Antibody mutations against the PKD domain of polycystin-1

Our target was the PKD domain of human polycystin-1: GLVLWASSKVVAPGQLVHFQILLAAGSAVTFRLQVGGANPEVLPGPRFSHSFPRVGDHVVSVRGKNHVSWAQAQVRIVVLEAVSGL

We began with this antibody Fv, numbered sequentially along each chain: VH: QVELVQSGAEVKKPGESLKISCKGSGYDFTKNETGWVRQAPGKGLEWMGEIFPEDDDIEYSPSFQGQVTISADKSISTAYLQWSSLKASDTAMYYCARIYFVGIAFDYWGQGTLVTVSS VL: DIALTQPASVSGSPGQSITISCTGTSSDVGRDNYVSWYQQHPGKAPKLMIYEVSKRPSGVSNRFSGSKSGNTASLTISGLQAEDEADYYCSSVDNNRYIIVFGGGTKLTVL

A model of the two together, with the target as the first chain:
């Protein structure tokens, strides 16, 4: 299987989140990332970072694939605006 | 406004080569998968394979590996399906479709290209 | 090679609900939630109706719903209408190799 680990799942707008793709097994793996509705992107490796400027829920999806196997995983990141006084 | 427009119908003889095209517009063609699906007359849908144009990452169905070539020209947002030597059994409707990455689902389809191979 | 099994045909009357089944294995339908459903009218390209088992694309009527139990996915059409008469295909992805598979298709007749 494949697991997408995130350094935090609830963050402030613009806060950097660190991600790691964790594999039980596999070699020569190509990784692709999609954040929300953005275009898929090729990742250079299993570690990446992303910041989310907009409040709301953001689904981060990754695929790891080689010519004999594949897996996909997702994590939901909740971006909350900080409470401020009236 | 996502649109996939395929090349026109083809009538060919066995042994001839053929390359059909699928032009994507209204989205980033280079960063999105395009798949090819065959439908023989009166039959169901068959996935043939797909391509990520950005890095030429191609997957073939085992049933079509070595039978066709999938390719893309990123500069004109066009995917291709190609035969070096057509057989009568290649007579079918051929669709291209964009694949939604997260859902692994064909969310936008071309109009189809009818290929008829007969003597 | 493993295909997804669908009934060859189903029928219903206007206003009724019908369900189309799609049976795979624990390595495709039963493993992950990458099940999608397509509607195809004669002479036309397929149209995505359901993805990720139960999600509807924008513009698809809420009369269409999807579910899964074990190795069987289901498409349910409620409030059946004449224009629902079409062929319906399920699709899933094999977990061993990245191979997209379709079911054999189901002809829906509205009586």
């Amino acid at each position: 299987g494949l697991v997408l680990w995130a350094s935090s799942k609830v963050v402030a707008p613009g806060q950097l989140v660190h991600f790691q793709i964790l594999l039980a097994a596999g070699s020569a793996v190509t990784f692709r990332l999609q954040v929300g509705g953005a275009n898929p992107e090729v990742l250079p490796g299993p570690r990446f970072s992303h910041s989310f400027p907009r409040v709301g829920d953001h689904v981060v999806s990754v695929r790891g694939k080689n010519h004999v196997s594949w897996a996909q995983a997702q994590v939901r990141i909740v971006v909350l605006e900080a409470v401020s006084g009236l | 406004q996502v649109e996939l427009v395929q090349s026109g119908a083809e009538v060919k003889k066995p042994g001839e080569s053929l390359k059909i095209s699928c032009k994507g517009s209204g989205y980033d063609f280079t960063k999105n998968e395009t798949g090819w699906v065959r439908q023989a007359p009166g039959k169901g849908l068959e996935w043939m394979g797909e391509i990520f144009p950005e890095d030429d990452d191609i997957e073939y169905s085992p049933s079509f590996q070595g039978q066709v070539t999938i390719s893309a020209d990123k500069s004109i947002s066009t995917a291709y399906l190609q035969w070096s030597s057509l057989k009568a059994s290649d007579t079918a409707m051929y669709y291209c479709a964009r694949i939604y990455f997260v859902g692994i689902a064909f969310d936008y389809w071309g109009q189809g290209t009818l290929v008829t191979v007969s003597s | 090679d493993i295909a997804l099994t669908q009934p060859a045909s189903v029928s219903g009357s206007p206003g009724q609900s019908i369900t189309i089944s799609c049976t795979g294995t624990s390595s495709d339908v039963g493993r992950d939630n990458y099940v999608s459903w397509y509607q195809q009218h004669p002479g036309k390209a397929p149209k995505l109706m359901i993805y990720e088992v139960s999600k509807r694309p924008s513009g698809v009527s809420n009369r269409f719903s999807g579910s899964k139990s074990g190795n069987t996915a289901s498409l349910t059409i409620s409030g059946l209408q004449a224009e629902d008469e079409a062929d319906y295909y399920c699709s899933s992805v094999d977990n061993n190799r990245y191979i997209i598979v379709f079911g054999g298709g189901t002809k829906l007749t509205v009586l």

Every structure and outcome here was computed rather than measured.

The first step put asparagine in place of light-chain Tyr34, which rested on target Trp70 and Gln72, and methionine in place of light-chain Asn95, which grazed Trp70. Applied to this binder, the pair was predicted to be detrimental to binding, and was dropped. The new asparagine hydrogen-bonded to Gln72, while the methionine added little. Losing aromatic packing against Trp70 may have been the cost.

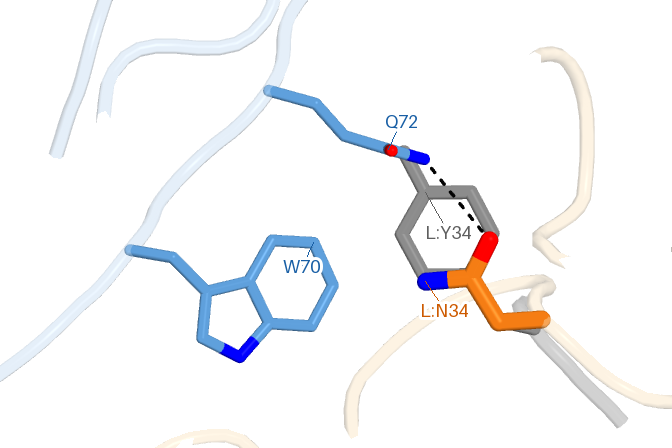
Asparagine in place of light-chain Tyr34 near target Trp70 and Gln72, with the old side chain gray, the new one orange and the target blue. Here and below, any dashes link polar atoms that lie close in one sampled model; a bond that most other predictions lack is treated as absent in the text.

Next came leucine in place of heavy-chain Asp55, methionine in place of heavy-chain Ile104 and valine in place of light-chain Arg97. The aspartate had formed a salt bridge with target Arg32, the isoleucine had leaned on target Trp70, and the arginine had brushed target Val68 and Trp70. My read of the prediction: probably a gain in affinity. This became the best design so far. On the target, leucine met Val42 and methionine spanned Arg63 and Trp70, while valine remained peripheral. Arg32 found another partner in heavy-chain Glu33, so the binder plausibly gained nonpolar contact while keeping that charge paired, though no single mutation could be credited.

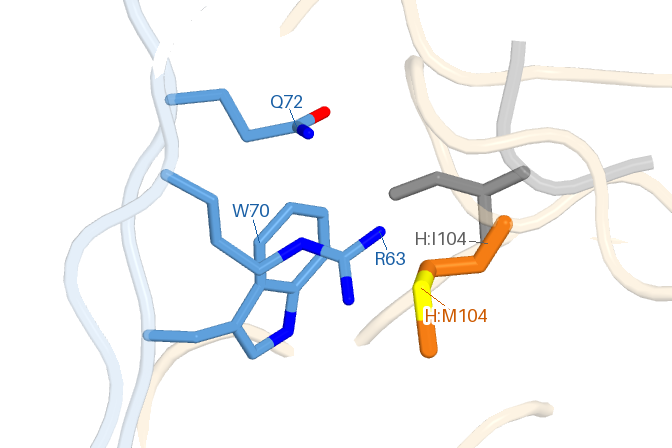
Methionine in place of heavy-chain Ile104, with target Arg63, Trp70 and Gln72.

On that design, the heavy chain received tyrosine in place of both Phe52 and Asp57, and methionine in place of Gly103. These had respectively packed against target Arg32 and Val42, paired with target Lys65, and made a backbone hydrogen bond to target Gln72. Versus the best design so far, this variant was predicted to bind far worse. No reliable complex emerged, leaving no contacts to explain why.

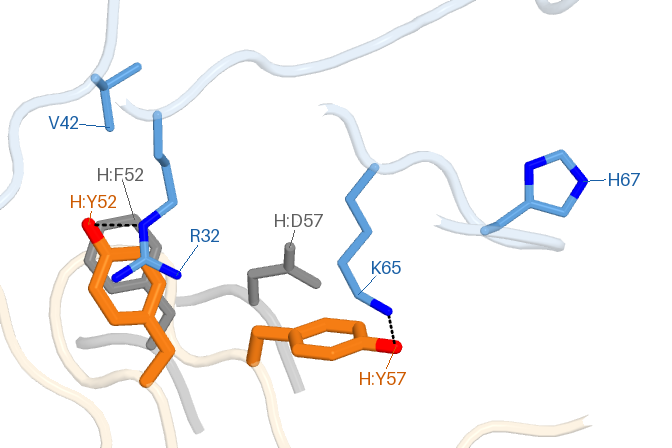
Tyrosines in place of heavy-chain Phe52 and Asp57, with target Arg32, Val42, Lys65 and His67.

Then came tyrosine in place of heavy-chain Gly103, the partner of target Gln72, and aspartate in place of heavy-chain Met104, which lay against target Arg63 and Trp70. Together they were predicted to be highly detrimental to binding. The aspartate paired with Arg63, but heavy-chain Glu33 lost its own bridge there, and the mutated positions gave up their Gln72 bond and Trp70 packing. Useful contacts had apparently been traded for a redundant charge.

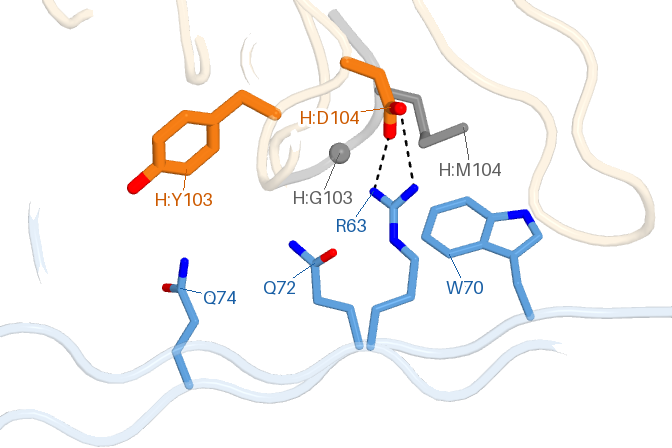
Tyrosine and aspartate in place of heavy-chain Gly103 and Met104, with target Arg63, Trp70, Gln72 and Gln74.

The next step put glutamine in place of heavy-chain Phe52, which covered target Arg32 and Val42, and tyrosine in place of light-chain Asn95, by now resting on target Trp70. My read: probably a loss in predicted affinity. Glutamine kept Arg32 but missed Val42, and tyrosine only skimmed Trp70, so thinner packing at either site could have been responsible.

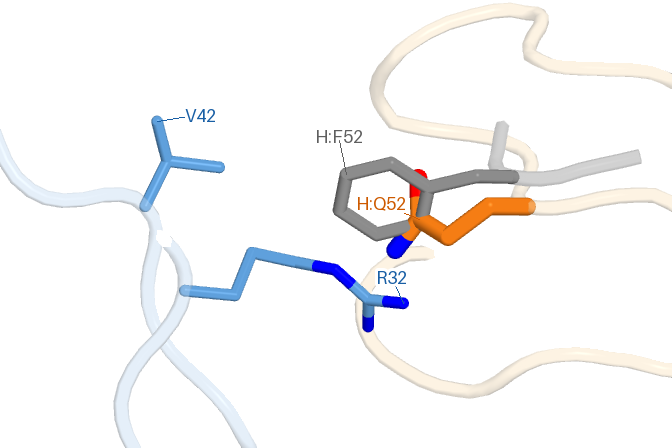
Glutamine in place of heavy-chain Phe52, with target Arg32 and Val42.

In the first heavy-chain loop, valine went in place of Asn32, which hydrogen-bonded to target Asn39, and glutamine in place of Glu33, which bridged target Arg32 and Arg63. Against the best design so far, modelled binding was far worse. The binder could not be placed with confidence, but removing a hydrogen bond and an acid between two arginines was a plausible cause.

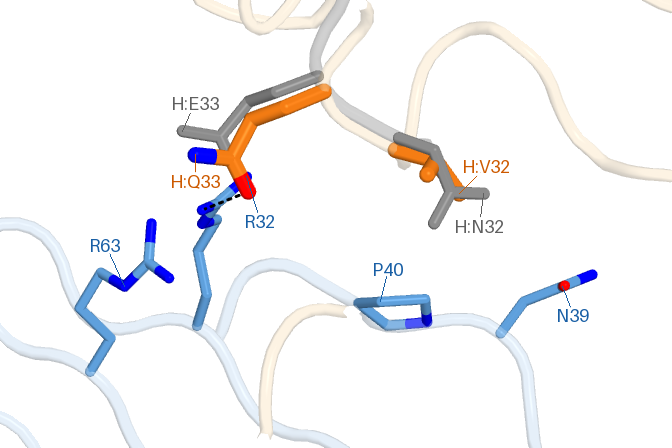
Valine and glutamine in place of heavy-chain Asn32 and Glu33, with target Arg32, Asn39 and Arg63.

Next were alanine in place of heavy-chain Val102, phenylalanine in place of light-chain Tyr34 and arginine in place of light-chain Asn96. On the target, the valine had grazed Gln34, Ser61, Gln72 and Gln74, the tyrosine had packed against Trp70, and the asparagine had brushed Val68 and Ser69. The set was predicted to be neutral for binding, and was not kept. Alanine's backbone bonded to Gln34 and Gln72, phenylalanine covered Trp70 and Gln72, and arginine stayed peripheral. Lost contacts with target His67 may have offset any gain.

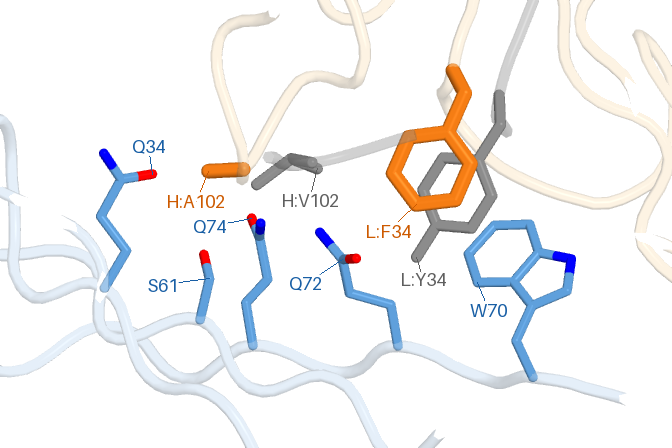
Alanine in place of heavy-chain Val102 and phenylalanine in place of light-chain Tyr34, with target Gln34, Trp70 and Gln72.

Then glutamine went in place of heavy-chain Asp28, which hardly reached target Asn39, and histidine in place of heavy-chain Gly103, bonded to target Gln72. I read the prediction as a probable large loss in affinity. Glutamine settled against Asn39, but heavy-chain Lys31 and Asn32 lost their hold on it, and histidine lacked glycine's backbone bond. As with the earlier replacements of this glycine, bulk may have distorted the loop.

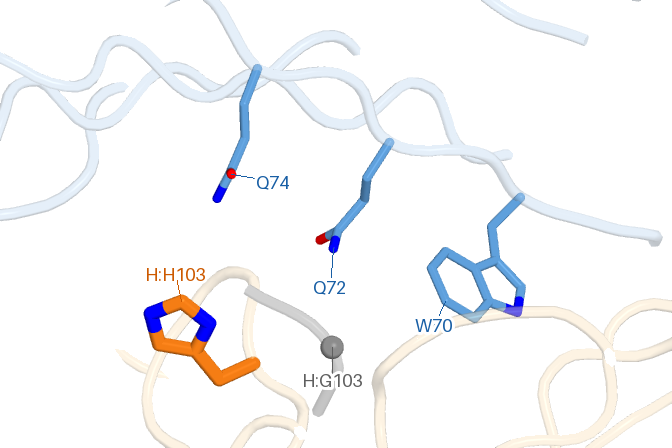
Histidine in place of heavy-chain Gly103, with target Trp70, Gln72 and Gln74.

Another step put aspartate back in place of heavy-chain Leu55, which touched target Val42, and glycine in place of light-chain Asn95, which touched target Trp70. Versus the best design so far, this was expected to bind worse. The salt bridge to target Arg32 returned, but both mutated positions lost their packing, and heavy-chain Met104 left Trp70. The restored charge pair apparently could not compensate.

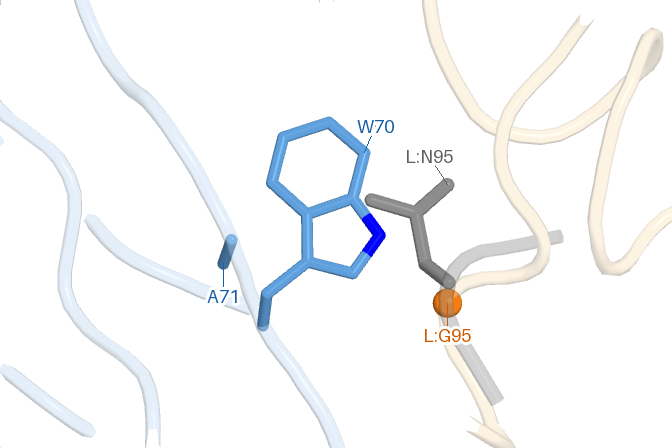
Glycine in place of light-chain Asn95, with target Trp70 and Ala71.

The heavy chain then took phenylalanine in place of both Lys31 and Leu55, and glutamate in place of Val102. The lysine had paired with target Glu41 and contacted target Arg32 and Asn39, the leucine had rested on target Val42, and the valine had made only glancing contacts. These mutations were predicted to be highly detrimental to binding. Losing the lysine's salt bridge may have mattered, but the modelled complex was too uncertain to tell.

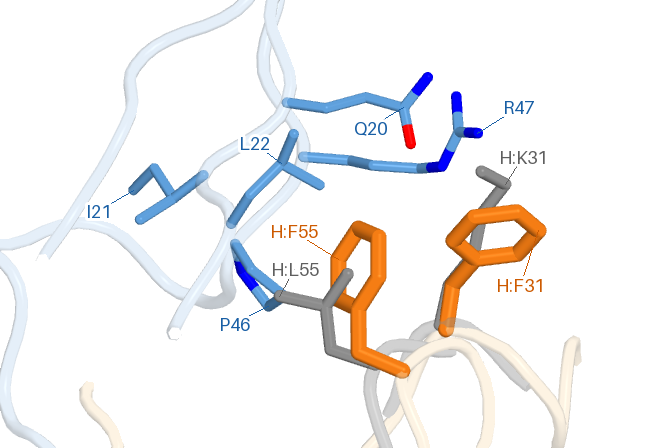
Phenylalanines in place of heavy-chain Lys31 and Leu55, with the old binder laid onto the new pose near target Gln20, Ile21, Leu22, Pro46 and Arg47.

Next came tyrosine in place of heavy-chain Phe52, against target Arg32 and Val42, and arginine in place of light-chain Asn96, at the fringe of target Val68 and Ser69. My read: probably no real difference in predicted affinity, and neither was kept. Both preserved the old contacts, suggesting that this tyrosine alone had not caused the large loss in the third step.

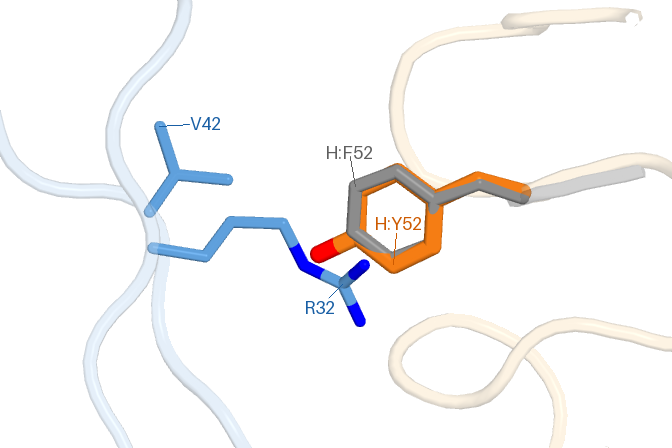
Tyrosine in place of heavy-chain Phe52, with target Arg32 and Val42.

Glutamate then went in place of that same heavy-chain Phe52, with threonine in place of light-chain Asn95, which leaned on target Trp70. Compared with the best design so far, the pair was computed to bind worse. Threonine still met Trp70, while glutamate lay against target Arg32 without forming a salt bridge. It seemed to have surrendered target Val42 for nothing in return.

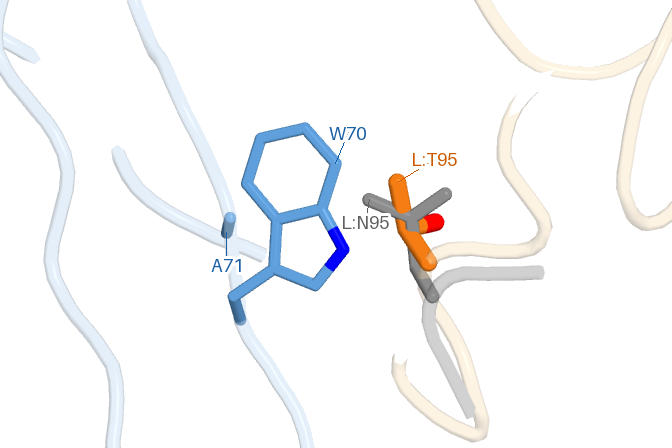
Threonine in place of light-chain Asn95, with target Trp70 and Ala71.

Glutamate in place of heavy-chain Phe52 came up again, now with threonine in place of the loosely engaged heavy-chain Val102. Applied to this binder, they were predicted to be detrimental to binding. Yet glutamate bridged target Arg32 and Arg63, and threonine hydrogen-bonded to target Gln34, Ser61 and Gln72. Those gains did not explain the result, though heavy-chain Phe101 lost contacts with target Val62 and Arg63, and burying polar groups can be costly.

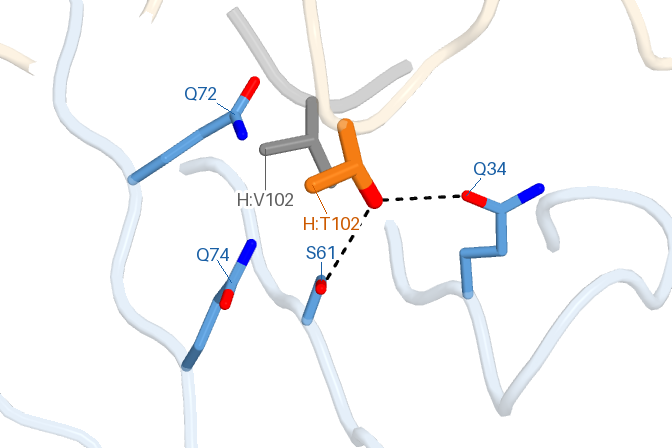
Threonine in place of heavy-chain Val102, with target Gln34, Ser61, Gln72 and Gln74.

In the light chain, phenylalanine went in place of Asp94, which grazed target Trp70, and alanine in place of Asn96, which grazed target Val68 and Ser69. My read of the prediction: probably a loss in affinity. Both new residues remained marginal, and contacts shifted around heavy-chain Phe101 and Val102 without offering a clear explanation.

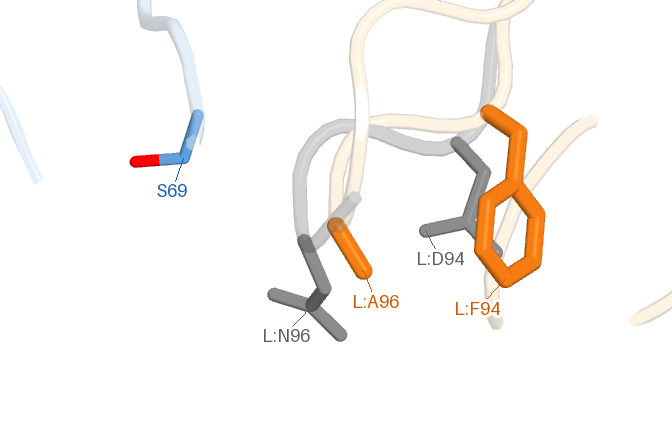
Phenylalanine and alanine in place of light-chain Asp94 and Asn96, with target Ser69.

Then came aspartate in place of heavy-chain Phe52, still on target Arg32 and Val42, and phenylalanine in place of light-chain Ile99, which had no consistent target contact. Versus the best design so far, this was predicted to bind slightly better, and both mutations were carried forward. The aspartate and heavy-chain Glu54 each paired with Arg32, taking over from heavy-chain Glu33, while the new phenylalanine stayed unengaged. The short acid may have fitted better than glutamate, although an indirect light-chain effect remained possible.

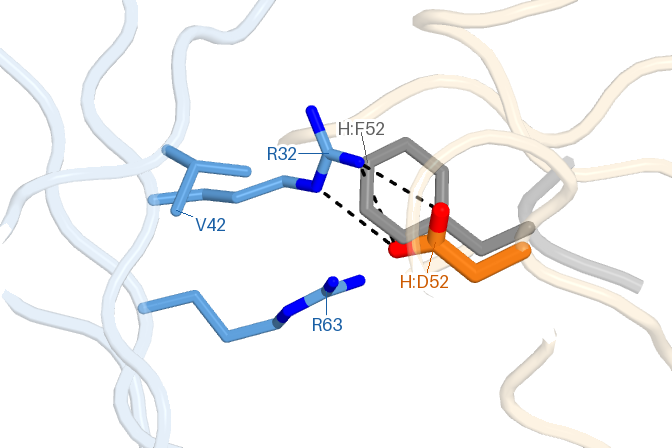
Aspartate in place of heavy-chain Phe52, with target Arg32, Val42 and Arg63.

From there, the heavy chain took tyrosine in place of Lys31, glutamate in place of Asp52 and isoleucine in place of Met104. On the target, the lysine had held Asn39 and Glu41, the aspartate Arg32, and the methionine Trp70. The combination was predicted to be highly detrimental to binding. Isoleucine kept Trp70, and the glutamate and tyrosine's backbone touched Arg32, but the salt bridges from heavy-chain positions 31, 52 and 54 disappeared, which probably did much of the damage.

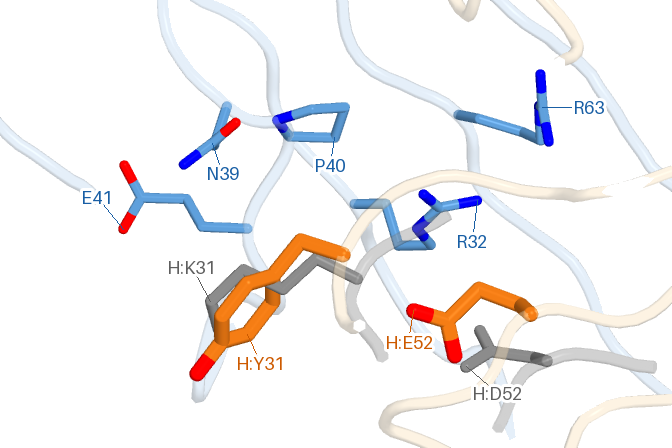
Tyrosine and glutamate in place of heavy-chain Lys31 and Asp52, with target Arg32, Asn39, Glu41 and Arg63.

The light chain next received phenylalanine in place of Tyr34, which lay on target Trp70 and Gln72, and alanine in place of Asp94, which had no lasting contact. My read: probably no real difference in computed affinity, and the pair was left behind. Phenylalanine kept both contacts, suggesting that the ring mattered more than its hydroxyl.

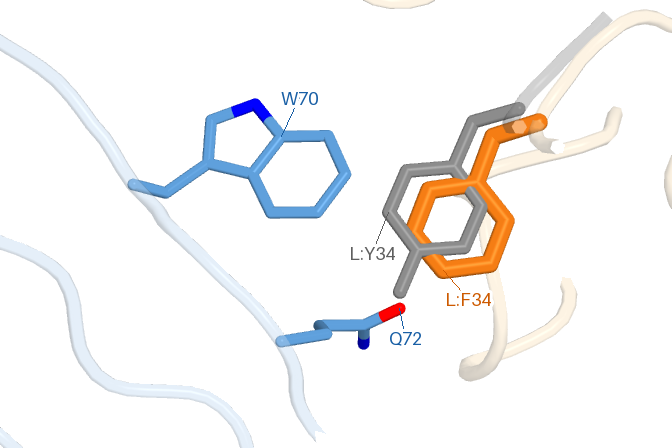
Phenylalanine in place of light-chain Tyr34, with target Trp70 and Gln72.

Then phenylalanine went in place of light-chain Val35, which did not reliably touch the target, and glycine in place of light-chain Val93, which rested on target Trp70. Against the best design so far, modelled binding was slightly better, and both were kept. Neither new residue made much contact, but the backbone of light-chain Phe99 gained a hydrogen bond to Trp70. Trimming the loop may have let it settle closer.

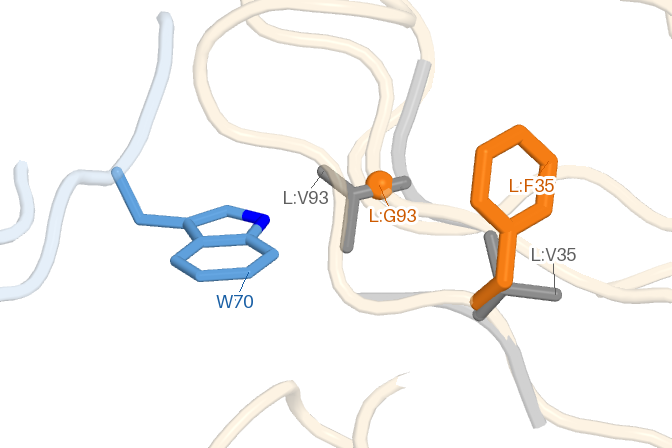
Phenylalanine and glycine in place of light-chain Val35 and Val93, with target Trp70.

That gave the best design overall, predicted to bind far better than the start: VH: QVELVQSGAEVKKPGESLKISCKGSGYDFTKNETGWVRQAPGKGLEWMGEIDPELDDIEYSPSFQGQVTISADKSISTAYLQWSSLKASDTAMYYCARIYFVGMAFDYWGQGTLVTVSS VL: DIALTQPASVSGSPGQSITISCTGTSSDVGRDNYFSWYQQHPGKAPKLMIYEVSKRPSGVSNRFSGSKSGNTASLTISGLQAEDEADYYCSSGDNNVYFIVFGGGTKLTVL

It carried heavy-chain Asp52, Leu55 and Met104, and light-chain Phe35, Gly93, Val97 and Phe99, and its interface was modelled with confidence.

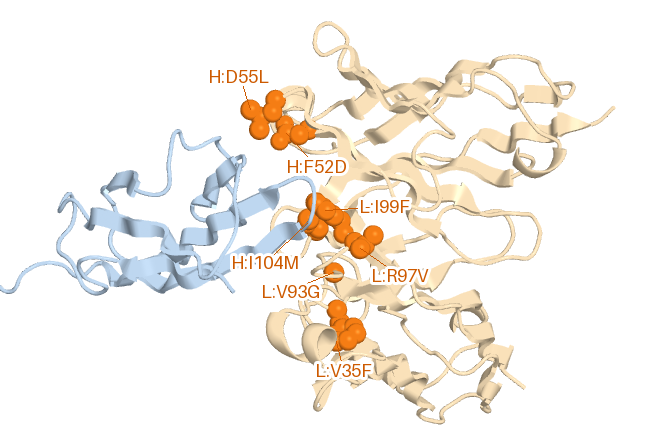
The whole final complex, with the target pale blue, the binder pale orange and side chains that differ from the start as orange spheres.

So what did this target want? The predictions favored matching its charges with the heavy chain: Asp52 and Glu54 for target Arg32, Glu33 for target Arg63, Asp57 and Glu59 for target Lys65, and Lys31 for target Glu41. Alongside these, heavy-chain Asn32 hydrogen-bonded to target Asn39.

They also favored nonpolar packing. Heavy-chain Phe101, never mutated, spread its ring across the target's strands, and heavy-chain Leu55 covered target Val42. Heavy-chain Met104, light-chain Phe99 and an aromatic ring at light-chain position 34 surrounded target Trp70.

Because mutations came in groups, the warnings were inferences. The predictions favored avoiding bulk at heavy-chain Gly103, loss of charge at heavy-chain Lys31 or Glu33, and replacement of light-chain Asn95. At heavy-chain position 52 they accepted aspartate or an aromatic ring, whereas every step with glutamine or glutamate there lost ground, even when it added salt bridges.